# Nanobody variants against mitomycin resistance protein

Target, bacterial mitomycin resistance protein: MNPDKVDRSRVSTHTDLPNIGKAGAKDLELLGIHTPEQLKSQCPFEMYARLCQQTATRHDPCVIDVFISITRFINGEAPRPWWAYTAERKQVLQDKQ

Starting nanobody, numbered sequentially along the chain: EVQLLESGGGEVQPGGSLRLSCAASGFTFKTSFMSWYRQAPGKQREWVSTILPNNTTFYAESVKGRFTISRDNAKNTLYLQMSSLRAEDTAVYYCAKYGYIESSSGDEYEVKIYWGQGTLVTVKP

All structures and binding outcomes described here were computed, and none rests on an experimental measurement.

## p.Val111Met

The change p.Val111Met, in CDR3, was predicted to impair binding relative to the starting design. Valine had rested against target Tyr48, Ala49 and Cys52. The mutant could not be placed reliably on the target, so its contacts were unknown, but methionine may have been too long for this site.

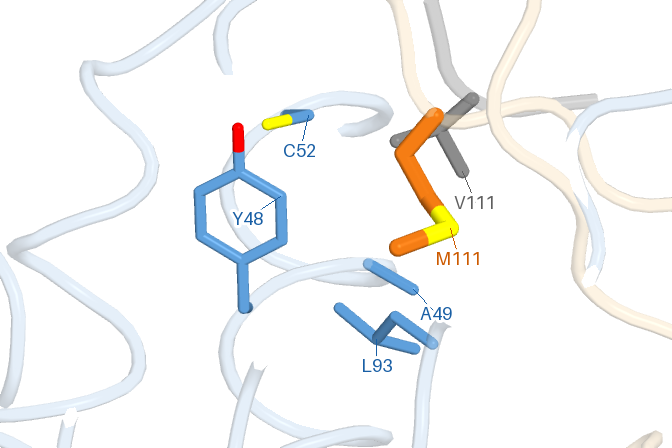
The p.Val111Met site, with the old side chain in gray, the new one in orange and target residues, including Tyr48, Ala49 and Cys52, in blue. Each close-up shows one of several predicted models, with close polar atoms joined by dashes; the description keeps to bonds found in a majority of the models.

## p.Phe58Asn, p.Tyr59Ser, p.Asp107Asn and p.Glu110Trp

A mutant combining p.Phe58Asn and p.Tyr59Ser in CDR2 with p.Asp107Asn and p.Glu110Trp in CDR3 was predicted to bind far worse. Binder Phe58 had covered target Gln42, Cys43 and Pro44, and binder Glu110 had formed a salt bridge with target Arg58. The other two residues had only grazed the target. No dependable complex emerged. Loss of the ring or the charge pair was a plausible cause, but the changes could not be separated.

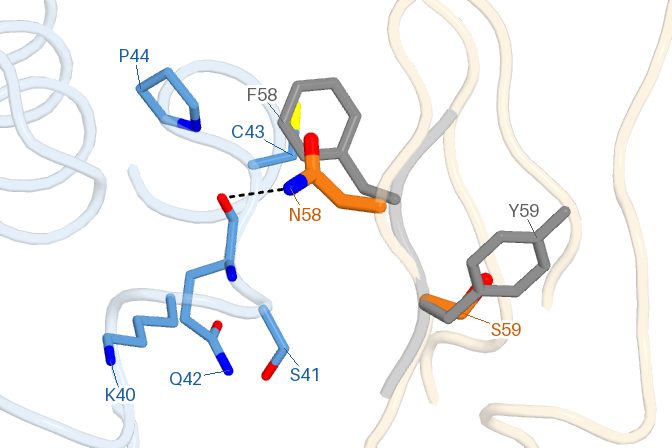
The p.Phe58Asn and p.Tyr59Ser sites with target residues Lys40 to Pro44.

## p.Val111Tyr

Predicted binding was reduced by p.Val111Tyr. A large ring with a polar tip replaced the compact valine beside target Tyr48, Ala49 and Cys52, and the binding geometry became uncertain. As with methionine, a shortage of room against the target helix was a reasonable inference.

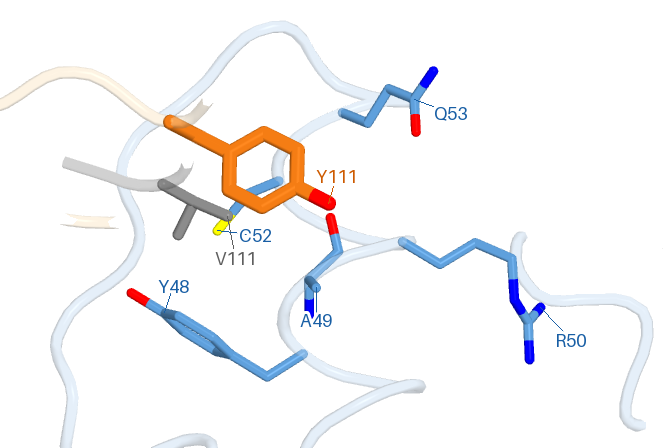
The p.Val111Tyr change beside target Tyr48, Ala49, Cys52 and Gln53.

## p.Tyr100His

In CDR3, p.Tyr100His was expected to reduce affinity. The tyrosine had lain against target Tyr48 and Leu93 and formed a hydrogen bond to the backbone of target Phe45. The mutant gave no trustworthy arrangement. Histidine is smaller and more polar, and probably suited these hydrophobic neighbours less well.

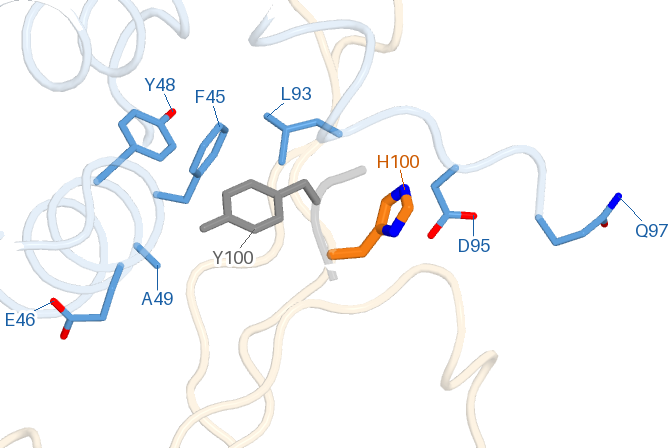
The p.Tyr100His site with target Phe45, Tyr48 and Leu93.

## p.Tyr100Phe

At the same position, p.Tyr100Phe was expected to enhance affinity, and this mutant became the running best. Phenylalanine gave up the hydrogen bond but stayed against target Tyr48 and Leu93, while binder Phe33 gained contact with target Val92. Taken with the histidine result, this suggested that the nonpolar ring was what mattered. A hydroxyl must shed water to enter an interface, and a hydrogen bond does not always repay that cost.

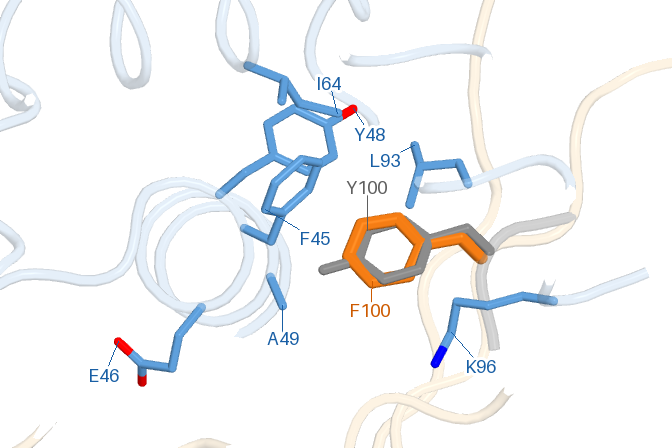
The p.Tyr100Phe site with target Phe45, Tyr48, Ile64 and Leu93.

## p.Val111Trp

With p.Val111Trp, predicted binding was greatly reduced. Valine's fit against target Tyr48, Ala49 and Cys52 gave way to a poorly defined complex. The bulkiest replacement tried here carried the largest penalty, consistent with a tightly limited space.

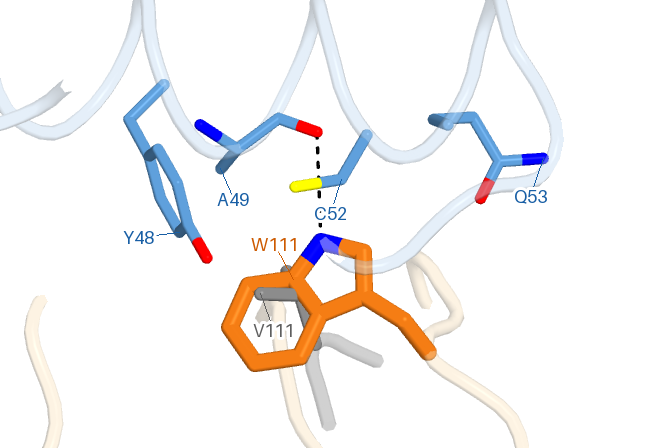
The p.Val111Trp change beside target Tyr48, Ala49, Cys52 and Gln53.

## p.Tyr109Trp

The CDR3 mutant p.Tyr109Trp was predicted to bind worse than the running best. Tyrosine had touched target Pro61, Ile64, Arg89 and Leu93 and hydrogen-bonded to Arg89, whereas tryptophan retained only Pro61. Binder Phe33 also lost its packing against target Val92, as did binder Glu110 against target Arg58. The wider indole, which has no hydroxyl, apparently could not settle where tyrosine had.

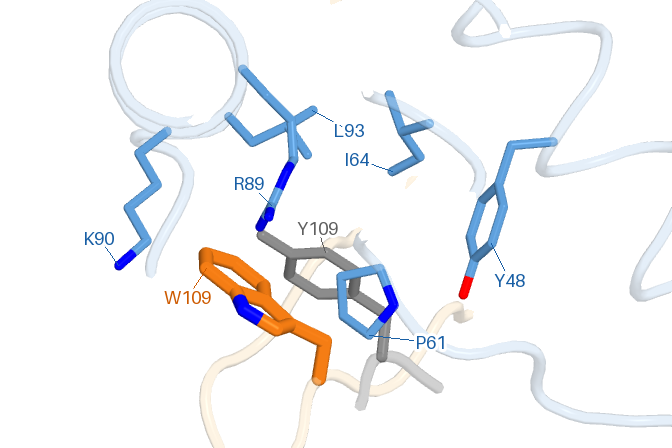
The p.Tyr109Trp change among target Pro61, Ile64, Arg89 and Leu93.

## p.Tyr98Asp

Introducing p.Tyr98Asp into CDR3 was expected to hurt severely. The tyrosine had leaned on target Glu46 and Ala49, and no reliable binding mode was found without it. Aspartate probably sacrificed that packing and may also have been repelled by the negative charge of Glu46.

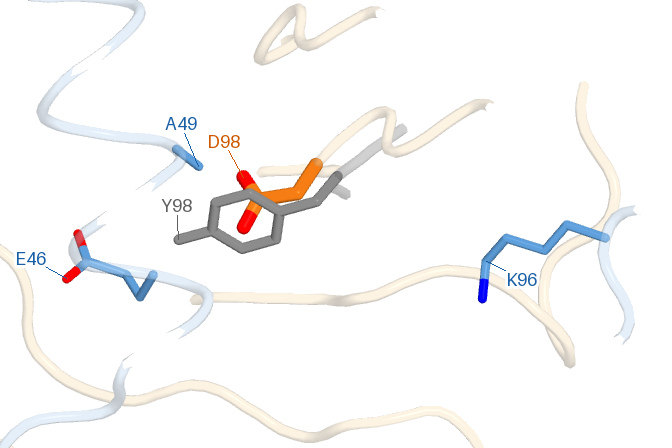
The p.Tyr98Asp site with target Glu46, Ala49 and Lys96.

## p.Phe33Leu

The CDR1 change p.Phe33Leu was predicted to improve binding greatly and joined p.Tyr100Phe in the running best. Leucine met the same target residues as phenylalanine, namely Phe45, Val92 and Leu93, and binder framework residue Tyr37 gained packing against target Glu46. These similar contacts did not explain the size of the gain. A smaller, more flexible side chain may have fitted the hydrophobic patch with less strain.

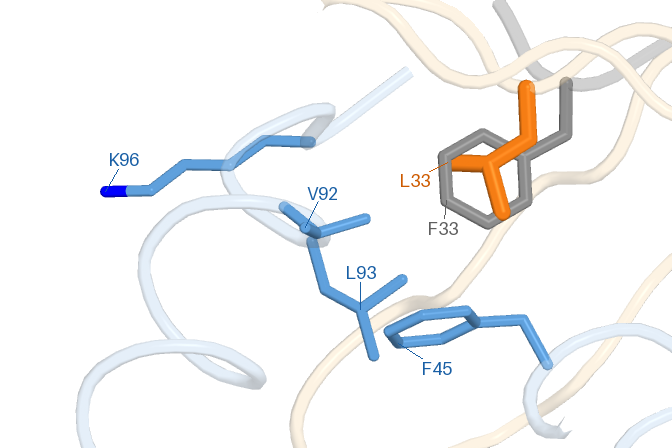
The p.Phe33Leu change beside target Phe45, Val92 and Leu93.

## p.Phe58Tyr

Predicted binding was essentially unchanged by p.Phe58Tyr, and the running best stayed as it was. Both rings lay against target Cys43 and Pro44, and tyrosine also reached Gln42. The hydroxyl seemed to be tolerated without adding a benefit.

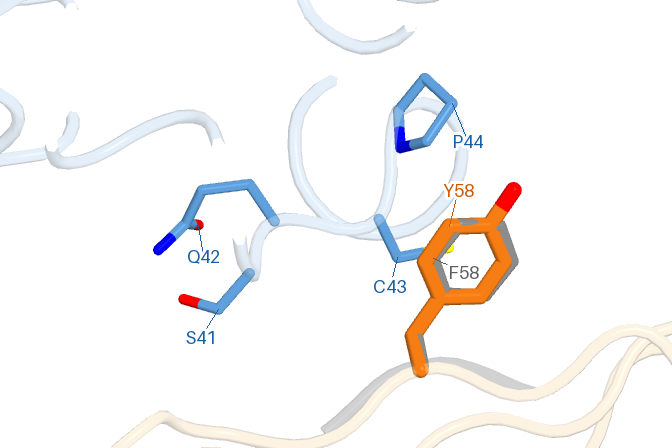
The p.Phe58Tyr site with target Ser41, Gln42, Cys43 and Pro44.

## p.Tyr98Lys

The change p.Tyr98Lys was expected to reduce affinity. Lysine kept tyrosine's contact with target Ala49 and formed a salt bridge with target Glu46, which also gained hydrogen bonds from binder Ser35 and Thr50. However, binder Tyr37 lost its packing against Glu46, and target Gln53 lost both its contact with binder Ile113 and its hydrogen bond to the backbone of binder Val111. The new polar interactions apparently did not make up for these losses and the missing ring.

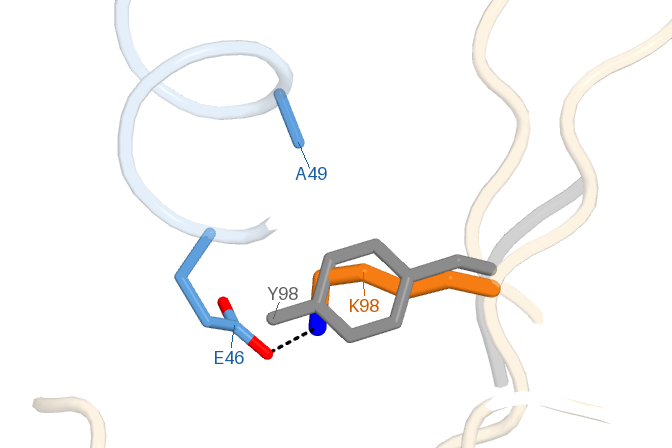
The p.Tyr98Lys change beside target Glu46 and Ala49.

## p.Lys30Arg, p.Phe58Tyr, p.Gly99Glu and p.Glu108Ser

Together, p.Lys30Arg, p.Phe58Tyr, p.Gly99Glu and p.Glu108Ser were expected to help, and all four entered the running best. In CDR1, neither lysine nor arginine at position 30 held a lasting target contact. Binder Tyr58 stayed against target Cys43 and Pro44. In CDR3, Glu99 lost glycine's faint contact with target Gln97, while Ser108 touched target Arg58 as glutamate had.

Elsewhere, binder Phe100 gained contact with target Phe45 and Ile64, and binder Tyr109 gained a backbone hydrogen bond to target Tyr48. Binder Tyr37 lost its hydrogen bond and packing with target Glu46, and binder Val111 parted from target Cys52. CDR3 may have settled more favorably, but no single change could be credited, and p.Phe58Tyr alone had been neutral.

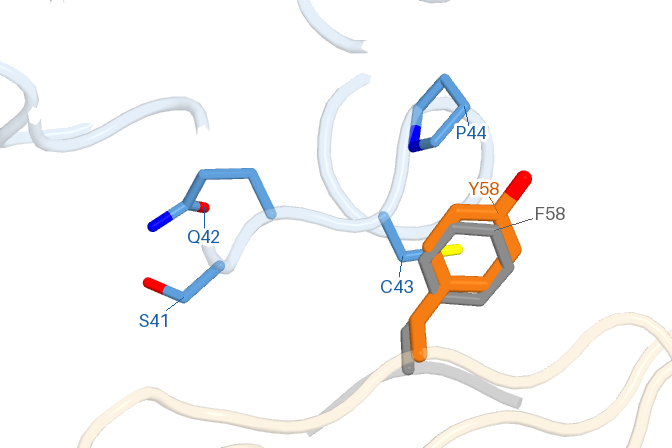
The p.Phe58Tyr site in the combined mutant, with target residues Ser41 to Pro44.

## p.Leu33Phe

Returning to phenylalanine through p.Leu33Phe was predicted to impair binding. Leucine had spanned target Phe45, Val92 and Leu93, but the ring reached only Phe45. Binder Phe100 lost target Ile64, although binder Glu102 gained contact with target Asp95. The preference for leucine thus held in a second background, supporting the idea that its shape suited this patch.

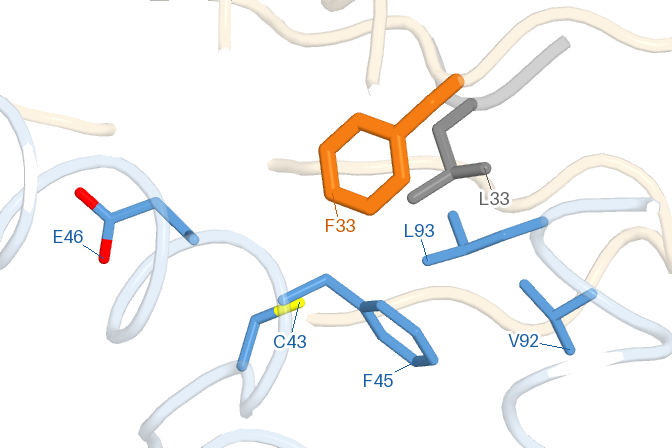
The p.Leu33Phe change beside target Phe45, Val92 and Leu93.

## p.Ser108Phe

The p.Ser108Phe mutant was predicted to bind about as well as the running best and was not retained. Phenylalanine, like serine, touched target Arg58. That such different side chains fared alike suggested a permissive position.

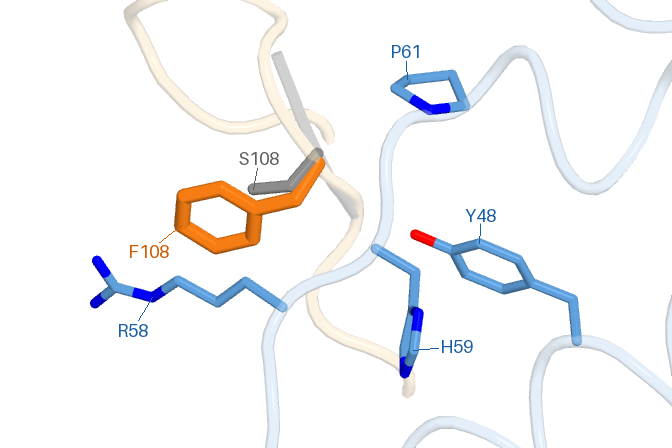
The p.Ser108Phe site with target Arg58, His59 and Pro61.

## p.Asn54Gly

In CDR2, p.Asn54Gly was expected neither to help nor to hurt, and it was not carried forward. Asparagine had merely brushed target Val92, and glycine made no persistent contact, so there was probably little to lose.

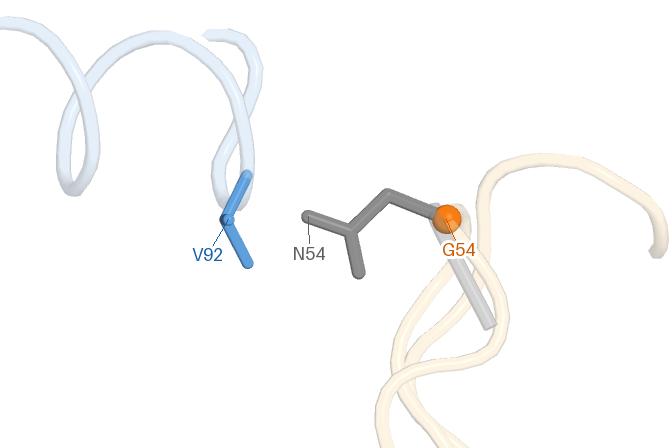
The p.Asn54Gly site with target Val92.

## p.Leu52Phe

The CDR2 change p.Leu52Phe was expected to reduce affinity sharply. Phenylalanine kept leucine's contacts with target Phe45 and Val92 and added Cys43. Binder Tyr58 gained target Gln42, but binder Leu33 lost target Leu93. The contacts alone did not account for so large a penalty, though the ring may have crowded Leu33 on the patch they shared.

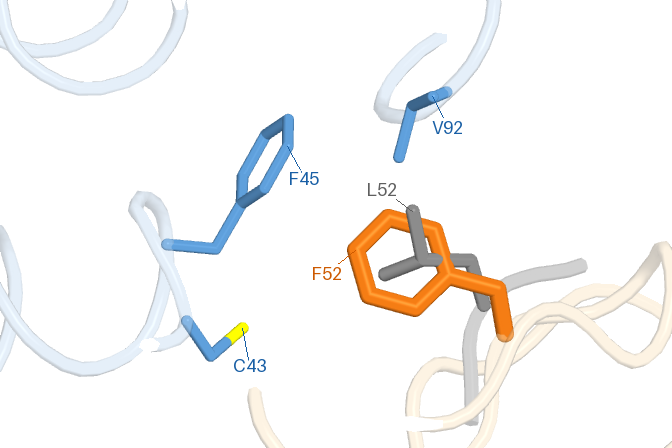
The p.Leu52Phe change beside target Cys43, Phe45 and Val92.

## The resulting design and the target's preferences

The best design overall carried p.Lys30Arg, p.Phe33Leu, p.Phe58Tyr, p.Gly99Glu, p.Tyr100Phe and p.Glu108Ser. It was predicted to bind far better than the starting nanobody, and its interface was modelled with confidence.

Final sequence: EVQLLESGGGEVQPGGSLRLSCAASGFTFRTSLMSWYRQAPGKQREWVSTILPNNTTYYAESVKGRFTISRDNAKNTLYLQMSSLRAEDTAVYYCAKYEFIESSSGDSYEVKIYWGQGTLVTVKP

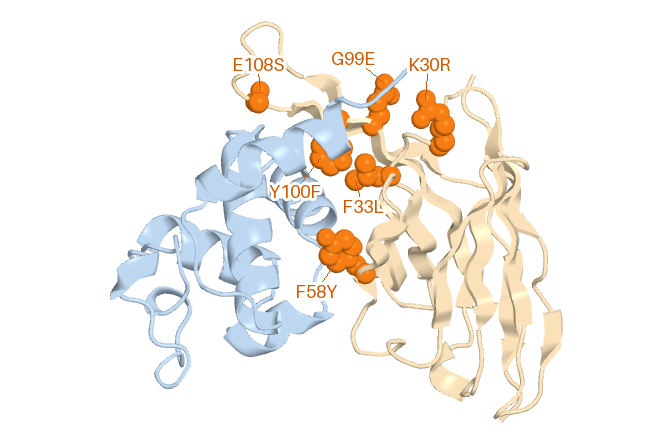
The whole final complex, with the target in pale blue, the binder in pale orange and side chains that differ from the start as orange spheres.

The predictions favored a closely fitted, largely hydrophobic surface against the target's helices. Binder positions 33 and 52 did better with leucine than with phenylalanine beside target Phe45 and Val92. Position 100 favored a nonpolar ring among target Phe45, Tyr48, Ile64 and Leu93, and position 111 a compact valine against target Tyr48 and Ala49. Tyrosine was preferred at position 98, over target Ala49, and at position 109, where it combined broad packing with a hydrogen bond to target Arg89.

Around this core, binder position 58 accepted phenylalanine or tyrosine, and positions 54 and 108 tolerated the replacements tried. Binder Glu110 paired with target Arg58, and binder Trp47 and Thr50 met target Cys43, although none of the three was tested alone. The predictions argued against larger side chains at binder positions 33, 52, 109 and 111, a polar ring at 100, and either charge at 98, even when that charge brought a new salt bridge.